Side-chain edits in a minibinder against a bacterial complex I assembly factor

The starting design is a helical minibinder of 92 residues that lays its third and fourth helices against NADH dehydrogenase [ubiquinone] 1 alpha subcomplex assembly factor 3 from Rhodospirillales, or possibly one domain of that protein. All structures and binding effects described here are computed, and none has been measured.

Target sequence: MSLDISPEIPVGRQIIQRYGECRFVISELLYKCPVVVFSNKTNIWDVTLLPNDESILGLIPIILDEGHVDLLLLGCGEVISPLTENIRSEFKKKNIIVENMDTGAACRTFNVLIAEDRRVAAALIPVN

Starting binder sequence: NKFKKVSEEGKKALRRFKKFLEKALKRGKLKEEDKEIIEEIVKAFEKMENIEKQILIYAYALEDVVKAGTFRLFKYFAEKALKLIREILASQ

Modelled complex:
């Protein structure tokens, strides 16, 4: 899926340009795996396409190591999956709000928030 | 025709989005304060003659966050959308 309606994003920030067919195009680079997208770079997220709670909580140190993130968008696949209150509480202990959504919604939301200079990261599971 | 084409596609998108928000209001998934903001947005859409790209960006973002039930992001995007709509209407 191409993101046909995209905001103007300042030079030097990541932009999610395409998703679908089990891949992403992010700032001109192709990814065929789960990723964590920050404002200035994109990391591989070493998880399966159906991450368990442990894998999701594993995002905490990754995000803290990068820093300057108070909001995580969790693009959890083709459909929204619920997050437990335990997971939300563990992120909140580190001052990170988690919002889960389908992957496409997370891609679009990330671009809008980055364009508005929000302190956001997106952890994304690829979809078809 | 470039401007008119974008305007027509924008109007169709906003009409679909309006119907989506009206359904969300009926299903009672929104807080009362959020309902007031949505009602104002829906009424404002009926008055808009010029549909800027940024309005469509906010409309799609609102639809995504309503479907996800992410209330913090809903309020954020709703307030941004309403502010921009008010500026556009004031200039018409």
């Amino acid at each position: 899926m191409s993101l046909d309606i995209s905001p103007e994003i300042p030079v030097g920030r990541q932009i999610i340009q395409r998703y679908g067919e089990c891949r992403f195009v992010i700032s001109e680079l192709l990814y065929k795996c789960p990723v964590v997208v920050f404002s200035n770079k994109t990391n591989i997220w070493d998880v399966t396409l159906l991450p368990n709670d442990e894998s999701i909580l594993g995002l905490i140190p990754i995000i803290l190591d990068e820093g300057h993130v108070d909001l995580l968008l969790l693009g959890c696949g083709e459909v929204i999956s619920p997050l437990t209150e335990n997971i939300r509480s563990e992120f909140k202990k580190k001052n990170i709000i988690v919002e889960n959504m389908d992957t496409g919604a997370a891609c679009r939301t990330f671009n809008v928030l980055i364009a508005e200079d929000r302190r956001v990261a997106a952890a994304l599971i690829p979809v078809n | 025709n470039k401007f008119k084409k974008v305007s027509e596609e924008g109007k169709k998108a906003l009409r679909r989005f309006k119907k989506f928000l009206e359904k969300a209001l009926k299903r009672g998934k929104l807080k009362e304060e959020d309902k007031e903001i949505i009602e104002e947005i829906v009424k404002a859409f009926e008055k808009m003659e010029n549909i800027e790209k940024q309005i469509l960006i906010y409309a799609y973002a609102l639809e995504d966050v309503v479907k996800a039930g992410t209330f913090r992001l809903f309020k954020y995007f709703a307030e941004k959308a309403l502010k921009l709509i008010r500026e556009i209407l004031a200039s018409q």

On binder helix 3, Lys53, Ile57 and Tyr60 meet the target's N-terminal stretch from Ile5 to Pro7. Binder residues Ile57, Tyr58, Asp64, Tyr76 and Phe77 cover a helical target surface running from Ala105 to Glu116, where Asp64 forms a salt bridge with Arg108. The binder's Ala68, Thr70, Arg72 and Leu73 lie against a target strand carrying Ile97, Glu99 and Met101. Each trial edits the best design so far and is compared with it.

The first trial changes Tyr60 to Phe in helix 3, where the tyrosine packs against target Ile5. Predicted binding is essentially unchanged, and the edit is not kept. Phenylalanine touches target Leu3 and Ile5, suggesting that the hydroxyl adds little beside these nonpolar residues.

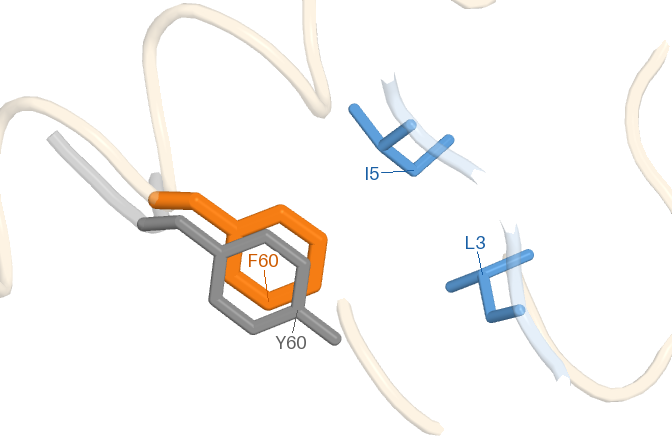
Tyr60 to Phe beside target Leu3 and Ile5, with the old side chain in gray, the new one in orange and target residues in blue. These views use one predicted model apiece and draw its polar contacts as dashes; the description keeps to bonds found in a majority of the models.

Next come two edits in helix 4, Arg72 to Leu and Leu73 to Trp. The arginine rests on target Ile97, and the leucine on target Glu99 and Leu113. The pair is strongly disfavored by the calculation and is dropped. No reliable bound arrangement emerges, so new contacts cannot be assigned. Tryptophan may be too bulky, but the loss of arginine could also contribute.

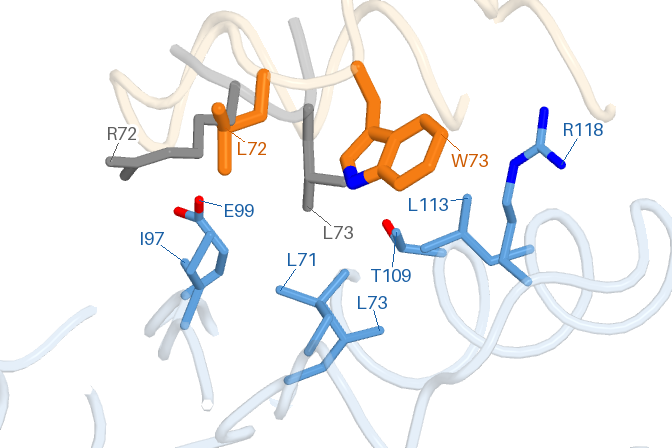
Leu73 to Trp and Arg72 to Leu, with target residues including Ile97, Glu99 and Leu113.

The third trial combines Phe45 to Leu, in helix 2 and without lasting target contact, with Thr70 to Ser, in the loop before helix 4, where threonine packs against target Glu99. Predicted binding is stronger, and both edits are carried forward. Leu45 stays off the interface, while Ser70 hydrogen-bonds to Glu99. The binder's Leu56 now reaches target Ile5, and its Lys67 pairs with target Asp102. A smaller side chain may present its hydroxyl more easily to the carboxylate, although neither edit is tested alone.

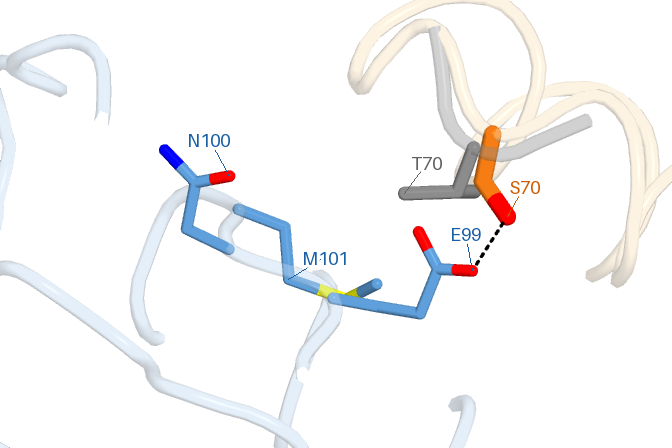
Thr70 to Ser beside target Glu99, Asn100 and Met101.

In helix 4, Leu73 to Tyr is then tried with Lys80 to Glu. The leucine lies against target Glu99, and the lysine only grazes target Glu116. This design ranks far worse and is discarded. Its placement on the target is too uncertain to interpret. A large ring at 73 could crowd the interface, and a carboxylate at 80 could repel Glu116.

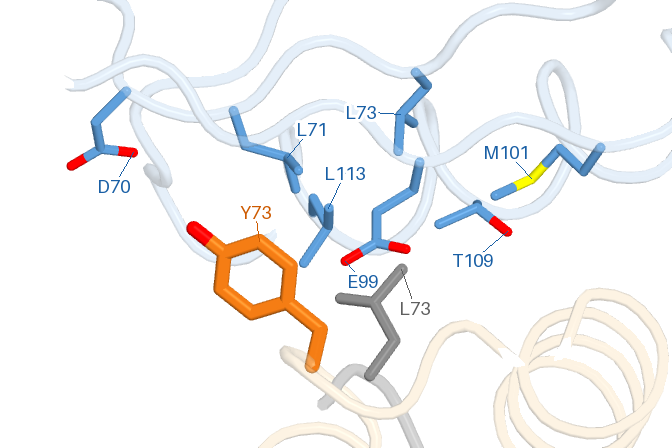
Leu73 to Tyr, with target residues including Leu71, Glu99, Thr109 and Leu113.

The fifth trial changes Tyr58 to Glu and Arg72 to Gly. Tyr58, in helix 3, packs against target Val112 and Glu116 and hydrogen-bonds to the latter, while Arg72 contacts target Ile97 and forms a salt bridge with Glu99. Predicted binding is greatly reduced, so neither edit is retained. Glu58 puts a negative charge near Glu116, and Gly72 hardly reaches Glu99. Binder Ile57 also loses Val112, and the Lys67 salt bridge disappears. Repulsion and lost packing are both plausible causes, as is glycine's tendency to loosen a helix.

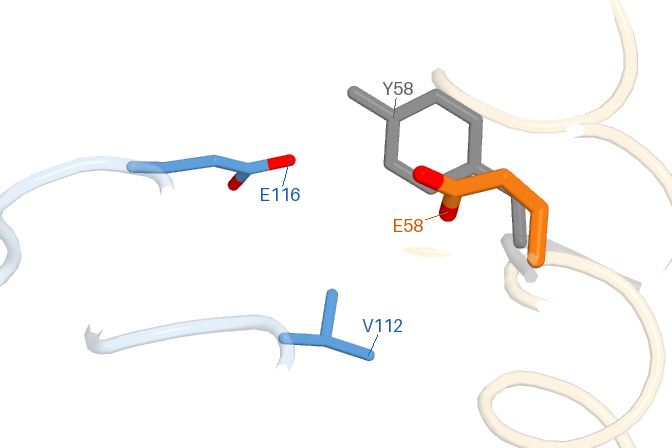
Tyr58 to Glu beside target Val112 and Glu116.

Leu56 to Tyr and Ser70 to Tyr follow, replacing a helix 3 contact with target Ile5 and the loop's hydrogen bond to target Glu99. Together they are predicted to be severely damaging and are set aside. Tyr56 touches target Leu3, while Tyr70 packs against target Glu99 and Met101 and hydrogen-bonds to Thr109. Binder Lys53 and Gln54 gain polar contacts, but Asp64 leaves target Ala105 and Lys67 leaves target Asp102. The two rings may shift the binder into a poorer fit despite the added contacts.

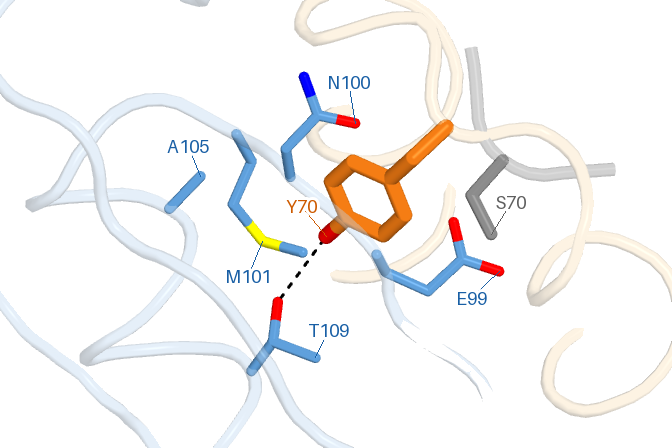
Ser70 to Tyr, with target residues including Glu99, Met101 and Thr109.

The seventh trial pairs Val65 to Ile, at a helix 3 position that skims target Thr109, with Arg72 to Lys, at the residue contacting target Ile97 and Glu99. Predicted binding is much weaker, and the pair is abandoned. Ile65 still only skims Thr109, and Lys72 makes scant contact with either partner. The Lys67 salt bridge and binder Tyr76's hydrogen bond to target Glu116 are lost too. Lysine may lack the reach and flat packing surface of arginine, though the extra bulk at 65 cannot be excluded as a cause.

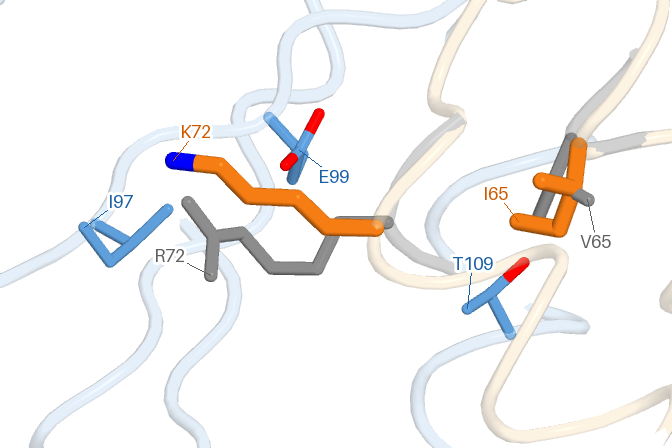
Arg72 to Lys and Val65 to Ile, with target Ile97, Glu99 and Thr109.

Glu49 to Pro alters the loop before helix 3, at a residue with no persistent target contact. The edit is favored by the calculation and joins the best design so far. Proline makes no such contact either, and binder Tyr58 loses its packing against target Glu116, so the contacts do not explain the gain. Proline might stiffen the loop in a useful shape.

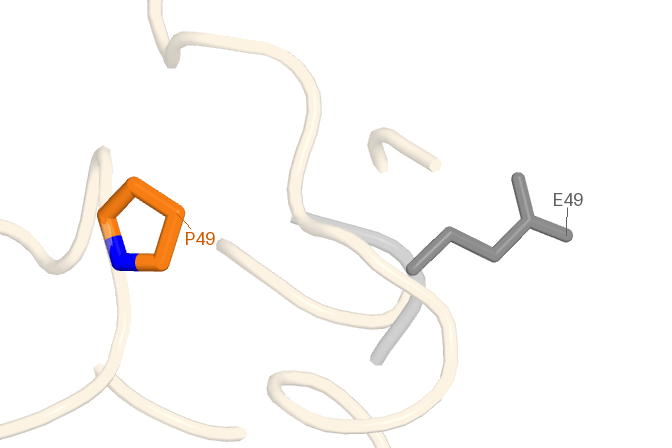
Glu49 to Pro, with the old binder laid onto the new pose and no target residue near enough to be drawn.

The ninth trial changes Val42 to Ala, away from the target in helix 2, and Arg72 to Tyr, replacing the packing on target Ile97 and the salt bridge to Glu99. Predicted binding is improved, and both edits are adopted. Ala42 remains off the interface. Tyr72 packs against target Ile97 and Arg118 and hydrogen-bonds to Arg118, while binder Tyr58 and Ser70 gain packing on target Glu116 and Glu99, respectively. An aromatic ring plausibly suits a site between an aliphatic side chain and an arginine, but Ala42 may share the credit.

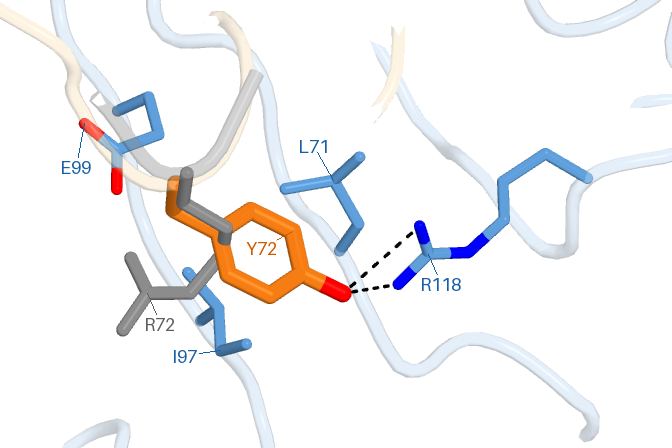
Arg72 to Tyr among target Leu71, Ile97, Glu99 and Arg118.

Lys53 to Ser is next combined with Tyr72 to Phe. The lysine touches target Ile5 and hydrogen-bonds to the backbone of Ser6, and the tyrosine engages target Ile97 and Arg118. The design ranks about level, leaving the best design so far in place. Ser53 scarcely touches Ile5, Phe72 packs against target Leu71 and Ile97, and binder Tyr76 takes up contact with Arg118. Both hydrogen bonds appear dispensable, and the ring at 72 probably matters more than its hydroxyl.

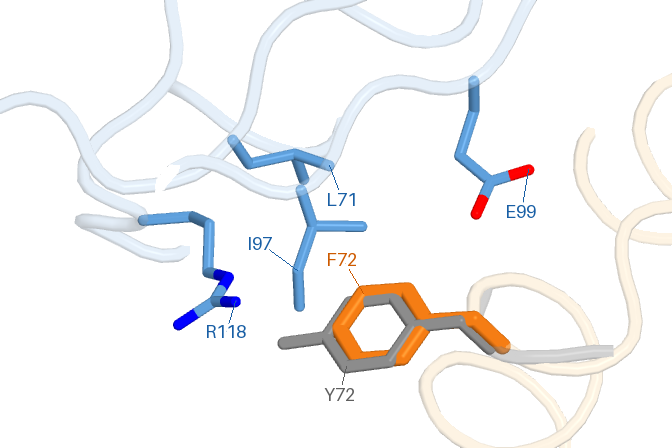
Tyr72 to Phe among target Leu71, Ile97, Glu99 and Arg118.

The eleventh trial changes the binder's Leu73 to Ala, shortening a side chain that packs against target Leu71 and Glu99. Predicted binding is far weaker, and leucine stays. Alanine has no stable contact with the target, and added packing by binder Tyr72 and Tyr76 does not compensate. This single edit suggests that leucine fills an important space. Given the earlier designs carrying Trp or Tyr, that space may be limited in size, although both included a second edit.

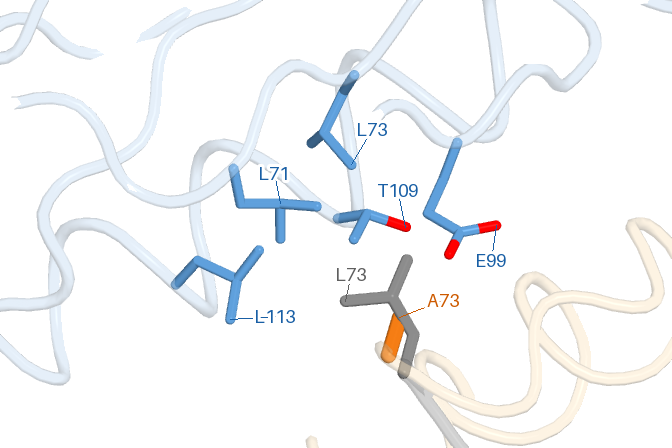
Leu73 to Ala, with target residues including Leu71, Glu99 and Leu113.

Tyr60 to Gln replaces a ring lying against target Ser2 and Ile5. The edit is predicted to be tolerated, with no clear gain, and is not taken up. Glutamine packs against target Arg108 instead. Since phenylalanine also makes little difference, this position seems able to use either neighboring surface.

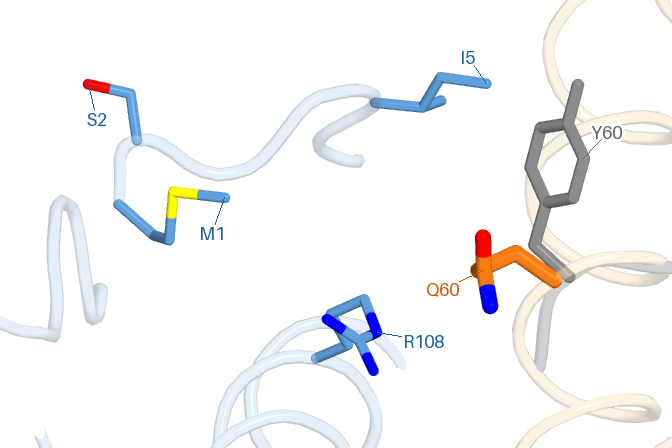
Tyr60 to Gln near target Met1, Ser2, Ile5 and Arg108.

The thirteenth trial changes Leu56 to Phe, at another helix 3 contact with target Ile5. Predicted binding stays about the same, and the edit is left out. The ring only brushes Ile5, hinting that close packing here contributes little.

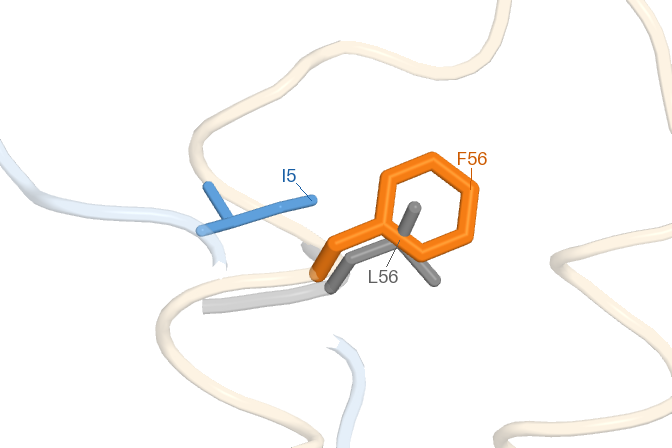
Leu56 to Phe beside target Ile5.

Leu56 to Glu puts a charge at that same contact with target Ile5. The ranking shows no real change, so leucine remains. Glutamate makes no sustained target contact, binder Lys53 and Ile57 both lose Ile5, and the hydrogen bond to the target's Ser6 backbone disappears. This edge appears forgiving, which makes position 70 the likelier, though unproven, source of trouble in the double tyrosine design.

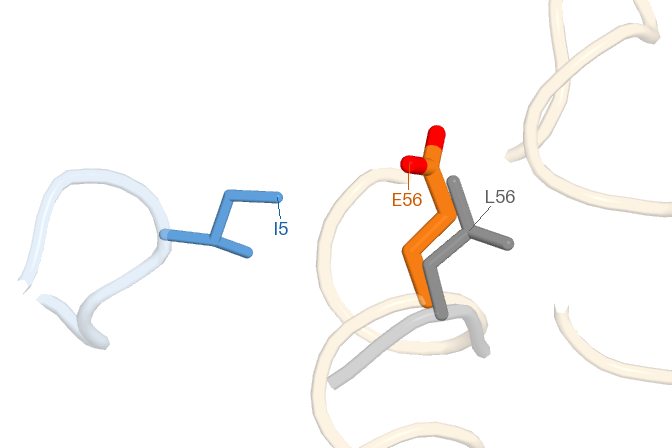
Leu56 to Glu beside target Ile5.

The fifteenth trial joins Ile57 to Leu with Lys80 to Tyr. Ile57 packs against target Ile5, Pro7 and Val112, and Lys80 now forms a salt bridge with target Glu116. Predicted binding is reduced, and the edits are not kept. Leu57 touches target Ile5, Ser6 and Pro7 but misses Val112, while Tyr80 packs against Glu116 without a complementary charge. Binder Tyr58 also loses its packing on Glu116. Either edit could be responsible, since both loosen contact with the same target helix.

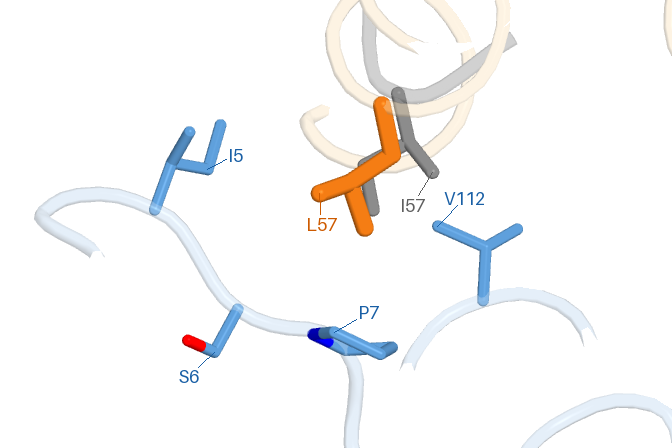
Ile57 to Leu among target Ile5, Ser6, Pro7 and Val112.

Lys53 to Pro and Gln54 to Ile then alter the early part of helix 3, where the lysine contacts target Ile5 and the Ser6 backbone and the glutamine just reaches target Glu116. Predicted binding is effectively unchanged, and the best design so far stands. Pro53 retains only a faint contact with Ile5, Ile54 has no regular partner, and binder Leu56 leaves Ile5. Again the contacts at this end seem to count for little.

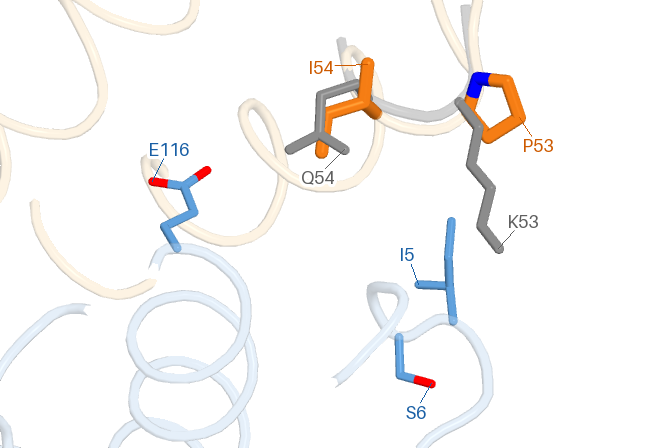
Lys53 to Pro and Gln54 to Ile near target Ile5, Ser6 and Glu116.

The seventeenth trial changes Tyr72 to Glu, removing the ring that contacts target Ile97 and Arg118. The design ranks worse and is not retained. Glutamate touches Ile97 but forms no salt bridge with Arg118, and binder Ser70 loses its packing on target Glu99. The loss of aromatic surface, perhaps with repulsion from Glu99, is the likely reason.

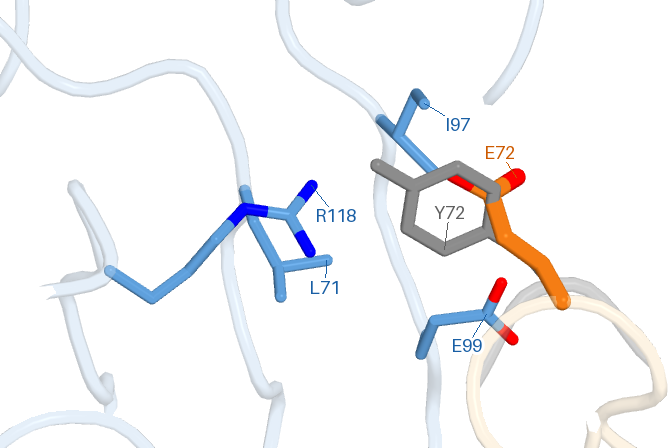
Tyr72 to Glu among target Leu71, Ile97, Glu99 and Arg118.

The best design overall comes from the ninth trial and carries Val42 to Ala, Phe45 to Leu, Glu49 to Pro, Thr70 to Ser and Arg72 to Tyr. It ranks far better than the start, and its interface is predicted with confidence.

Final binder sequence: NKFKKVSEEGKKALRRFKKFLEKALKRGKLKEEDKEIIEEIAKALEKMPNIEKQILIYAYALEDVVKAGSFYLFKYFAEKALKLIREILASQ

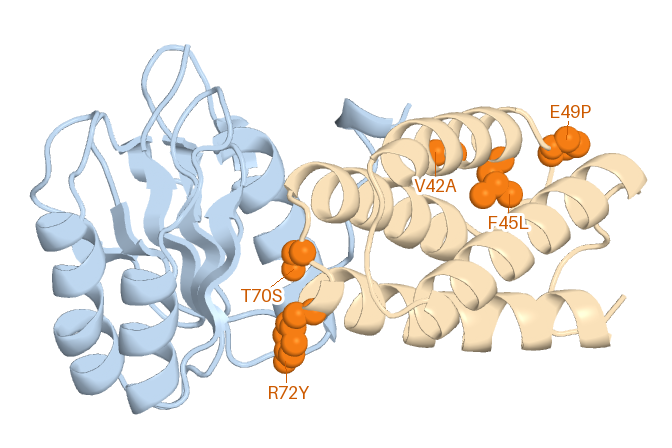
The final complex, with the target in pale blue, the binder in pale orange and side chains that differ from the start as orange spheres.

Against this target, the predictions most clearly favor a medium-sized aliphatic side chain at binder position 73, against target Leu71 and Glu99, and an aromatic ring at 72, over target Ile97. With less certainty, because the edits came in pairs, they favor a small hydrogen-bond donor at 70 for target Glu99, isoleucine at 57 for target Val112, and tyrosine at 58 and lysine at 80 for target Glu116. Binder Phe77 packs against target Thr109, Val112 and Leu113, Tyr76 also meets Leu113, and Asp64 and Lys67 pair with target Arg108 and Asp102, but these binder positions are never varied. Positions 53, 54, 56 and 60 tolerate quite different side chains, while proline at 49 helps without touching the target. The predictions argue against alanine at 73 and glutamate at 72 and, more tentatively, against large rings at 70 or 73 and negative charges facing the target's Glu116.